# Fitting a nanobody to a methyltransferase surface

This site on a Terrabacteria-group methyltransferase mixes exposed nonpolar side chains with charged ones, many of them acidic. A binder has to cover the greasy parts without stranding polar groups that would otherwise be in water. All structures and binding outcomes here are computational predictions, and none has been measured.

Target (possibly a single domain): MNNKILIRLYIPLIEEEYDIFIPINKRVGTIKQLLEKCISEQNDNGYVLAEDTNLYSKETGKVYDVQLLVKDTDLKNGSRVVLL

Starting nanobody: QVQLVETGGGLVQAGGSLRLSCAASGNTFNLDIMGWYRQAPGKQRELVAAIFSEGKTIYADSVQGRFTISRDNAKNAVYLQMNSLTPEDTAVYFCNAYRRSSAKSPRSDTYWGQGTQVTVSS

A model of the two together, with the target as the first chain:
Amino acid sequence: MNNKILIRLYIPLIEEEYDIFIPINKRVGTIKQLLEKCISEQNDNGYVLAEDTNLYSKETGKVYDVQLLVKDTDLKNGSRVVLL
Amino acid sequence: QVQLVETGGGLVQAGGSLRLSCAASGNTFNLDIMGWYRQAPGKQRELVAAIFSEGKTIYADSVQGRFTISRDNAKNAVYLQMNSLTPEDTAVYFCNAYRRSSAKSPRSDTYWGQGTQVTVSS
């Protein structure tokens, strides 16, 4: 029942904002890779994937550690996140 | 290759202001996003602010209202005006830039400066 949270993701490079559900039992790094893959595919692989991007908290500016599970971070419903 | 050089750091009393500058040199074509990040000793790097080539800005909430990012596309420079500084703003501040590759390349290029120290005393 509570296995996902709703976050607001902003991606400055393509100037897009998404409200997305992410699973709490997956690593941040896994979520980032899936998001980047989906974005690339939506642009017919014409969008440039940035290998050194990070997920940042909009509230604090702190980077989310790719090795942590989402549930072990301060991400929660309504979190604002930047992929940059 | 792009080189980014930050200037303007220093020591300032709490409540004071500083203006950071970052100049990009080399192959500076199509630097779509430039930004400022900071890192205090023993802490992770934090996003401070970013600015698009067309002028749109992003700020971390902790600095919004106190810091202003701006950019001069003709000079390939980005600036950070920092007002109402507190000791918690003490960090090394890094300039960053993204160049978007052509639509045929799957990679963007990102570049970092060497950093400039900002120290805010109470």
């Amino acid at each position: 029942m509570n296995n996902k949270i709703l976050i607001r993701l902003y991606i400055p490079l393509i100037e897009e904002e998404y409200d997305i559900f992410i699973p709490i039992n997956k690593r941040v790094g896994t979520i980032k890779q899936l998001l980047e893959k989906c974005i690339s595919e939506q642009n017919d692989n014409g969008y440039v994937l940035a290998e050194d991007t990070n997920l940042y908290s909009k509230e604090t500016g702190k980077v989310y550690d790719v090795q942590l599970l989402v549930k072990d971070t301060d991400l929660k419903n309504g979190s604002r996140v930047v992929l940059l | 290759q792009v080189q980014l050089v930050e200037t303007g750091g220093g020591l300032v009393q709490a409540g004071g202001s500083l203006r950071l500058s970052c100049a990009a040199s080399g192959n500076t074509f199509n630097l779509d996003i430039m930004g400022w990040y900071r890192q205090a000793p023993g802490k992770q790097r934090e996003l401070v602010a970013a600015i698009f080539s067309e002028g749109k800005t992003i700020y971390a909430d902790s600095v919004q209202g106190r810091f202003t990012i701006s950019r001069d596309n003709a000079k390939n420079a980005v600036y950070l005006q920092m007002n109402s500084l507190t000791p918690e703003d003490t960090a090394v501040y890094f300039c960053n830039a993204y160049r978007r590759s052509s639509a045929k390349s799957p990679r963007s290029d990102t570049y970092w400066g060497q950093g400039t120290q900002v120290t805010v005393s109470s």

Numbering runs sequentially along each chain, with no antibody scheme. Each step mutates the template, meaning the best design so far.

## Step 1: I33D+S108V

This variant ranks far worse than the start. Binder Ile33, in CDR1, lies against target Pro12, Leu13 and Leu84, while Ser108 in CDR3 only grazes the target. The variant cannot be placed reliably, so a charge on that nonpolar patch is only a suspected cause.

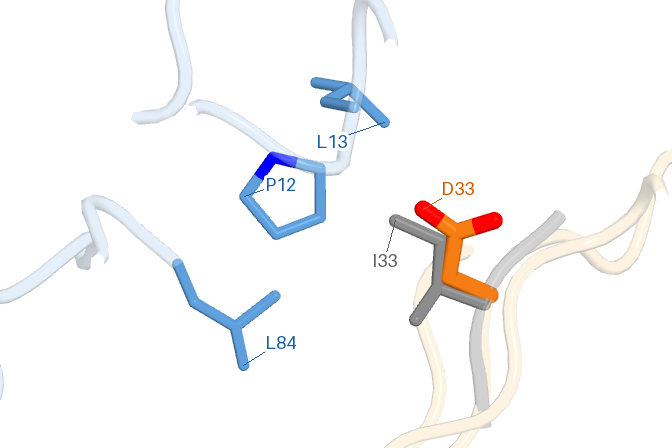
I33D overlaid on the template pose near target Pro12, Leu13 and Leu84, with old side chains gray, new ones orange and target residues blue. The close-ups each come from a single predicted structure, whose polar contacts are dashed; the discussion ignores those that don't recur across predictions.

## Step 2: I33Q+R100F

Computed binding drops sharply. Gln33 is polar, and Phe100 lacks the side-chain donor with which CDR3's Arg100 hydrogen-bonds to the backbone of target Leu13. With no trustworthy pose, either could be responsible.

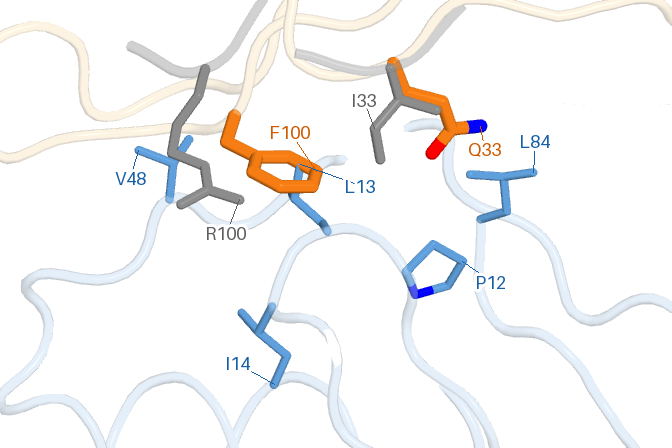
I33Q+R100F overlaid on the template pose near target Pro12, Leu13 and Leu84.

## Step 3: I33F+R107H

The pair scores far below the template, and its placement is uncertain. Phe33 is nonpolar but may be too bulky, and His107 is a poor substitute for CDR3's Arg107 in a salt bridge to target Glu51.

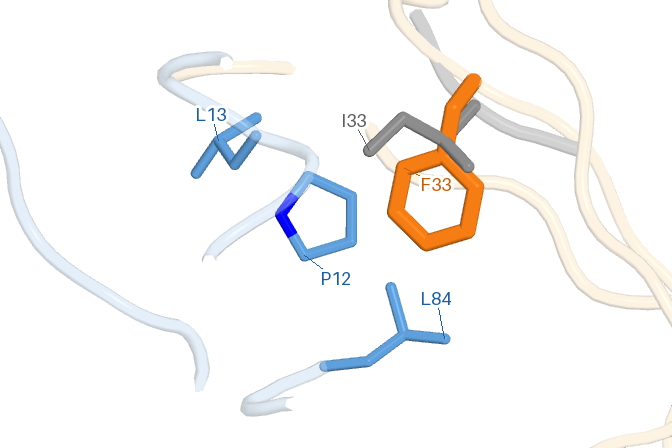
I33F beside target Pro12, Leu13 and Leu84.

## Step 4: E54S+Y98I

Computed binding goes up, and this becomes the template. In CDR2, Glu54 sits near target Glu15, and serine removes that like-charge pairing without making a lasting contact. In CDR3, Ile98 gives up tyrosine's hydrogen bond to the backbone of target Leu84 but still packs against that residue. Either mutation could contribute.

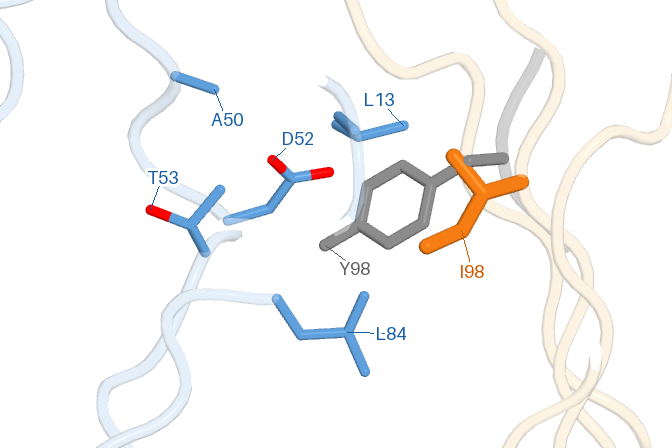
Y98I near target Leu13 and Leu84.

## Step 5: I33P+R100P

The double proline ranks lower. Pro33 only brushes target Leu13 and Leu84, and Pro100 loses arginine's hold on Leu13. Binder Ile98 also leaves Leu84, and new packing by binder Phe52 and Ile58 apparently fails to compensate.

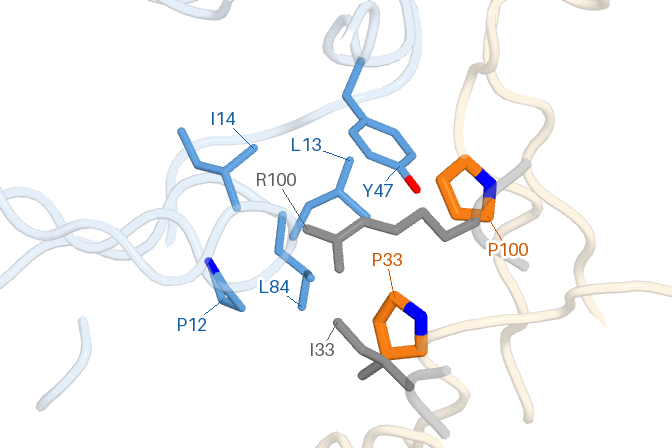
I33P+R100P near target Pro12, Leu13 and Leu84.

## Step 6: A50S+K56Y

Computed binding falls a long way. In this template, CDR2's Lys56 forms a salt bridge with target Glu15, which Tyr56 trades for packing against target Tyr10. The lost charge pair is the likelier cause, though Ser50 also puts a hydroxyl near target Leu84, which it touches as lightly as alanine does.

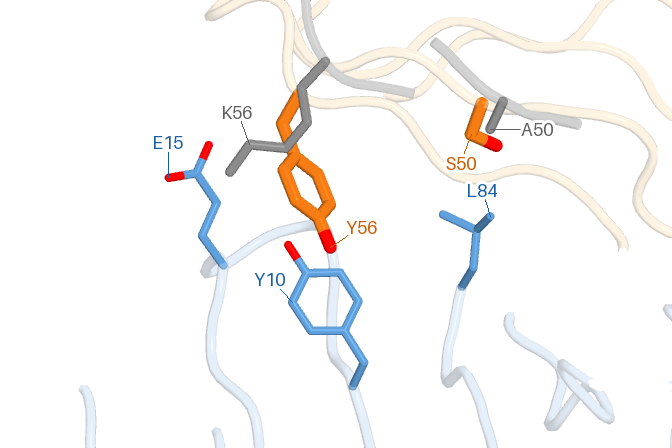
A50S+K56Y with target Tyr10, Glu15 and Leu84.

## Step 7: R100T+T110I

This variant ranks worse. Thr100 loses the hydrogen bond to target Leu13, and CDR3 position 110 moves from the edge of target Asp52 onto Pro12 and Glu15. The nanobody docks differently, so these contacts say little about the original pose.

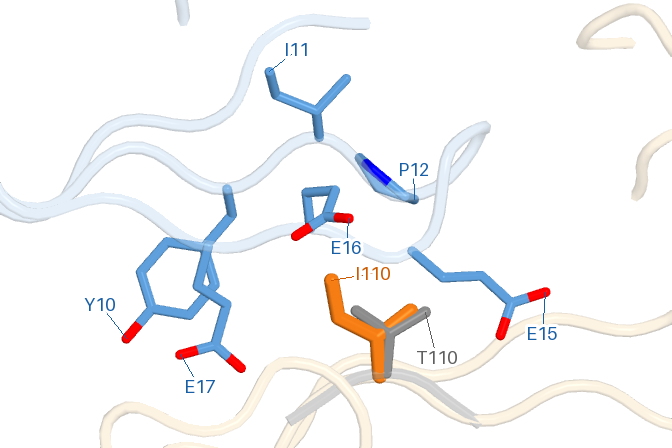
T110I near target Pro12 and Glu15, with the old binder overlaid on the new pose.

## Step 8: I98Y+S105Y

The result scores below the template. The restored Tyr98 leans on target Leu13 instead of Leu84, while CDR3 position 105 makes no stable contact before or after. That hints that isoleucine suits position 98 better, although Tyr105 could act indirectly.

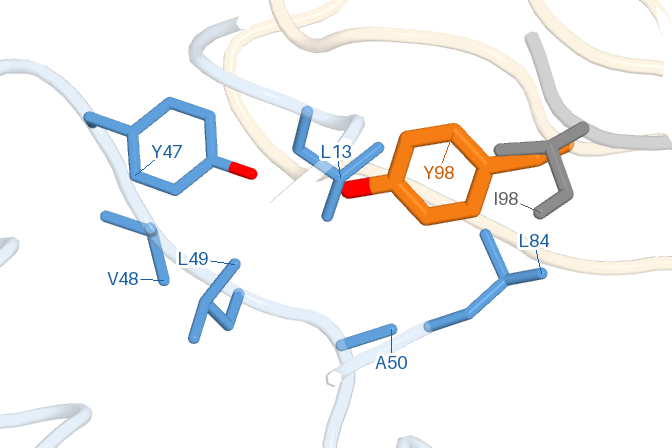
I98Y near target Leu13 and Leu84.

## Step 9: R100Y+S105T

Computed binding goes down steeply. Tyr100 packs against target Leu13 and Tyr47 but loses the backbone hydrogen bond, and binder Ile98 comes off Leu84. Thr105 merely skims target Val48. Aromatic packing appears not to cover the losses.

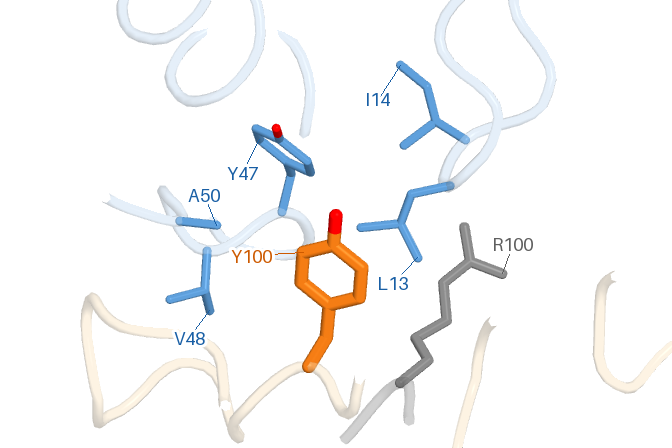
R100Y near target Leu13 and Tyr47.

## Step 10: Y59F+I98M

This pair ranks lower. CDR2's Phe59 keeps the backbone hydrogen bond to target Lys58, and Met98 still meets target Leu84. The contacts do not explain the drop.

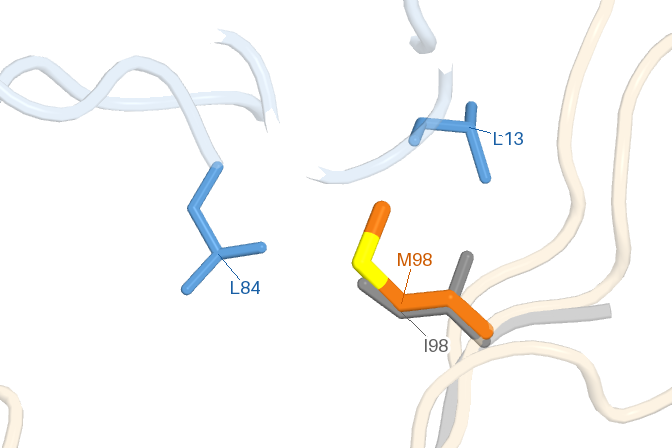
I98M beside target Leu13 and Leu84.

## Step 11: S105T+P106L

The ranking is essentially unchanged, so the template stays. In CDR3, Leu106 rests on target Tyr47 as proline does, and Thr105 just reaches target Gly46. Its apparent harmlessness here points toward R100Y as the problem in step 9.

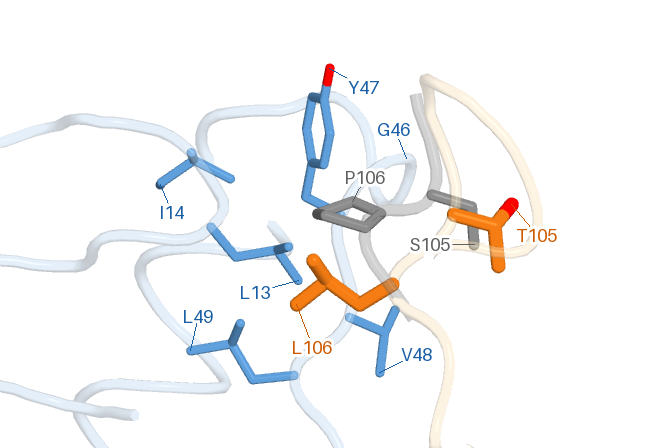
S105T+P106L near target Gly46, Tyr47 and Val48.

## Step 12: F52S+S108G

This variant ranks higher and becomes the template. CDR2's Phe52 lies against target Pro12 and Glu15, whereas Ser52 hydrogen-bonds to Glu15. Binder Ser54 now does so too, and Lys56 packs alongside. Hydroxyls plausibly suit that carboxylate better than a phenyl ring does.

Gly108 sheds only marginal contacts, though its flexibility may help. Binder Leu47 gains target Val82, while binder Ile33 loses Leu84, Ile58 loses Pro12, and Ser62 loses a backbone hydrogen bond to Glu59.

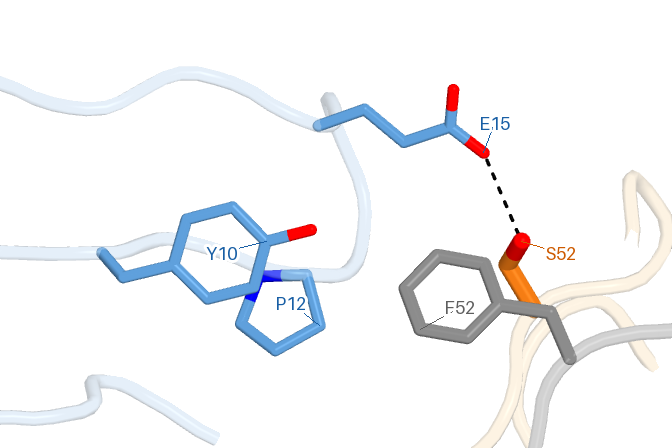
F52S with target Tyr10, Pro12 and Glu15.

## Step 13: I58Q+S105Q

Computed binding goes down. CDR2's Ile58 spans target Tyr10, Lys58 and Val82, but Gln58 retains only Tyr10. Gln105 loses just a faint touch, so the lost nonpolar packing at 58 is the more plausible explanation.

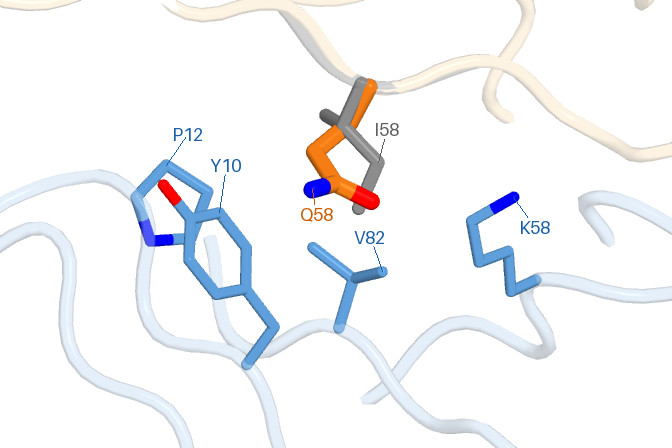
I58Q with target Tyr10, Lys58 and Val82.

## Step 14: I33V+K56R

The pair ranks about level with the template and is not kept. Val33 preserves the packing against target Pro12 and Leu13. Arg56 stays positive and exchanges packing on target Glu15 for contact with Tyr10 and hydrogen bonds to Tyr10 and the Glu15 backbone. Extra hydrogen bonds need not pay, since they often replace bonds to water.

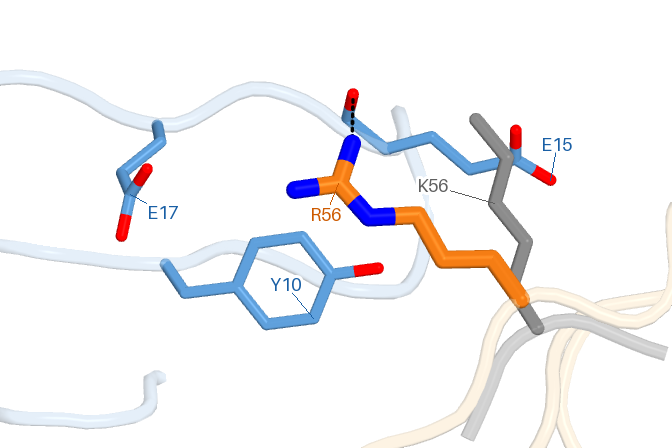
K56R near target Tyr10 and Glu15.

## Step 15: I33D+R107S

This variant scores far below the template. Asp33 still touches target Pro12 and Leu13 and even hydrogen-bonds to the Leu13 backbone, but shielding a carboxylate from water there is probably costly. Ser107 also forfeits arginine's packing on Leu13 and its salt bridge, here with target Asp52, so the blame cannot be divided.

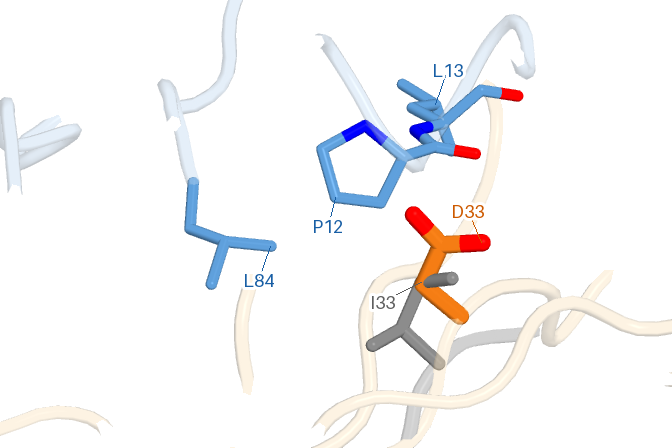
I33D near target Pro12, Leu13 and Leu84.

## Step 16: I33V+I58V

Computed binding rises, and both valines enter the template. Val33 still covers target Pro12 and Leu13, Val58 keeps Tyr10, Lys58 and Val82, and binder Ala50 now packs against Leu84. Smaller side chains may let the surfaces settle closer. The level result with I33V in step 14 hints at I58V as the contributor, but neither is tested alone.

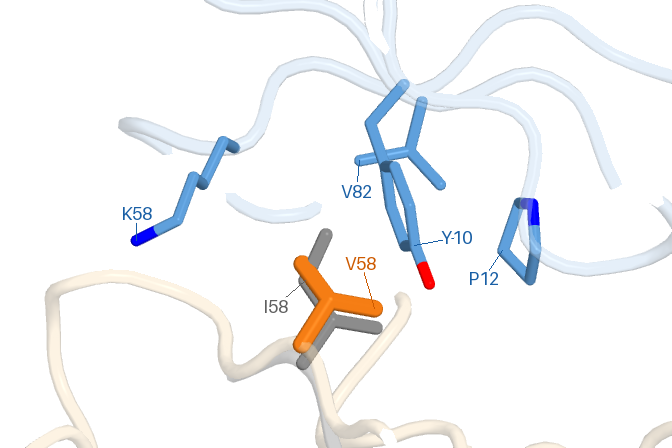
I58V with target Tyr10, Lys58 and Val82.

## Step 17: R100M+G108Y

Computed binding holds roughly steady, and the template stands. Arg100 has only a glancing contact with target Leu13 by now, so it may have little to lose. Met100 packs against Leu13 and Gly46, and Tyr108 against Leu13, Ala50 and Thr53. Binder Arg107 loses its salt bridge to target Glu51, perhaps cancelling the gain.

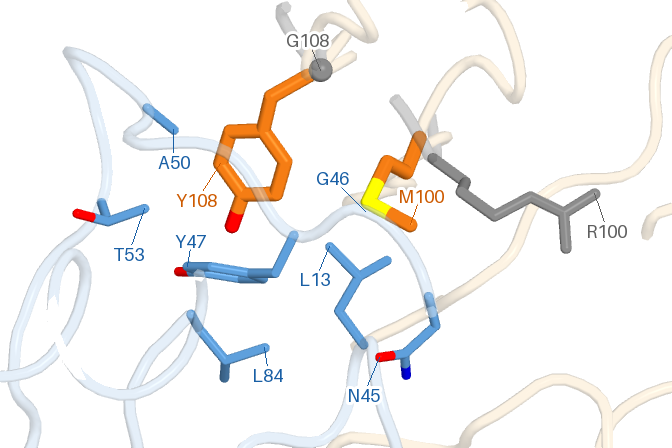
R100M+G108Y near target Leu13, Gly46, Ala50 and Thr53.

## Step 18: S52T+T110N

This pair ranks about the same and is not carried forward. Thr52 keeps the hydrogen bond to target Glu15 and adds packing on Pro12, while Asn110 remains at the fringe of target Asp52. Binder Arg100 regains its hydrogen bond to Leu13, but binder Ala50 and Val58 slip off Leu84 and Val82, which may even things out.

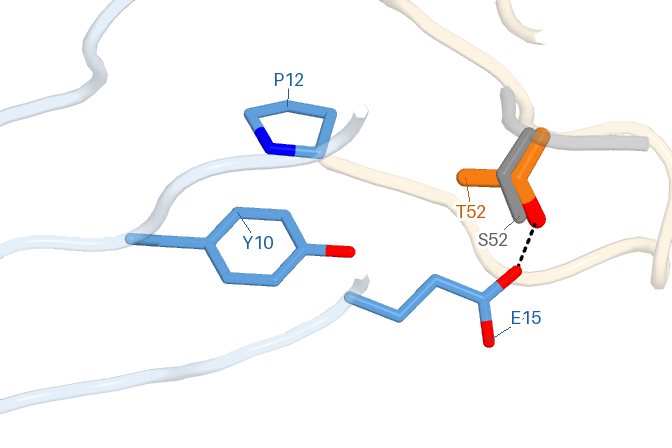
S52T with target Tyr10, Pro12 and Glu15.

## What this target wants from a binder

The best design comes from step 16 and carries I33V+F52S+E54S+I58V+Y98I+S108G. It ranks far above the start, with a confidently predicted interface.

Final nanobody: QVQLVETGGGLVQAGGSLRLSCAASGNTFNLDVMGWYRQAPGKQRELVAAISSSGKTVYADSVQGRFTISRDNAKNAVYLQMNSLTPEDTAVYFCNAIRRSSAKSPRGDTYWGQGTQVTVSS

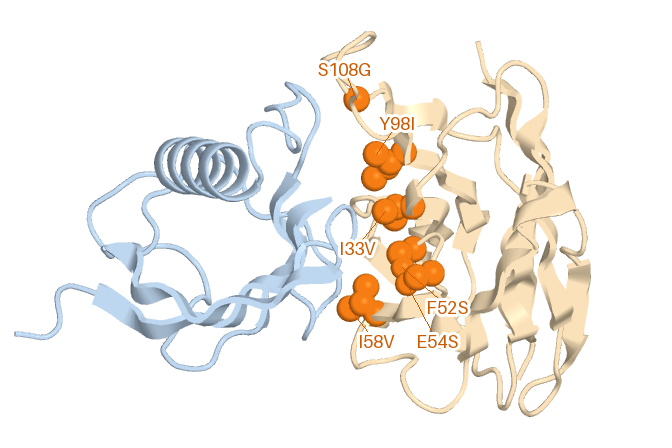
The final complex, with the target pale blue, the binder pale orange and side chains that differ from the start as orange spheres.

The predictions favor compact aliphatic side chains on the nonpolar surface: binder Val33 on target Pro12 and Leu13, Val58 on Tyr10, Lys58 and Val82, and Ile98 on Leu84. Around target Glu15 they favor small hydroxyl residues at binder 52 and 54, with lysine or arginine at 56. Binder Arg107 supplies a salt bridge to the acidic Glu51–Asp52 loop.

The framework also carries the modelled interface, though these positions are never mutated. Binder Tyr37 and Leu47 rest on target Tyr56, Leu47 also reaches Val82 and Leu84, and Asp61 pairs with Lys58 and Arg80.

The predictions disfavor polar, aromatic or proline residues at binder 33, an acid at 54, tyrosine at 56, glutamine at 58, and mutations at 100 that cost an existing hydrogen bond to the target backbone. Every mutation is tested as half of a pair, so these preferences remain inferences.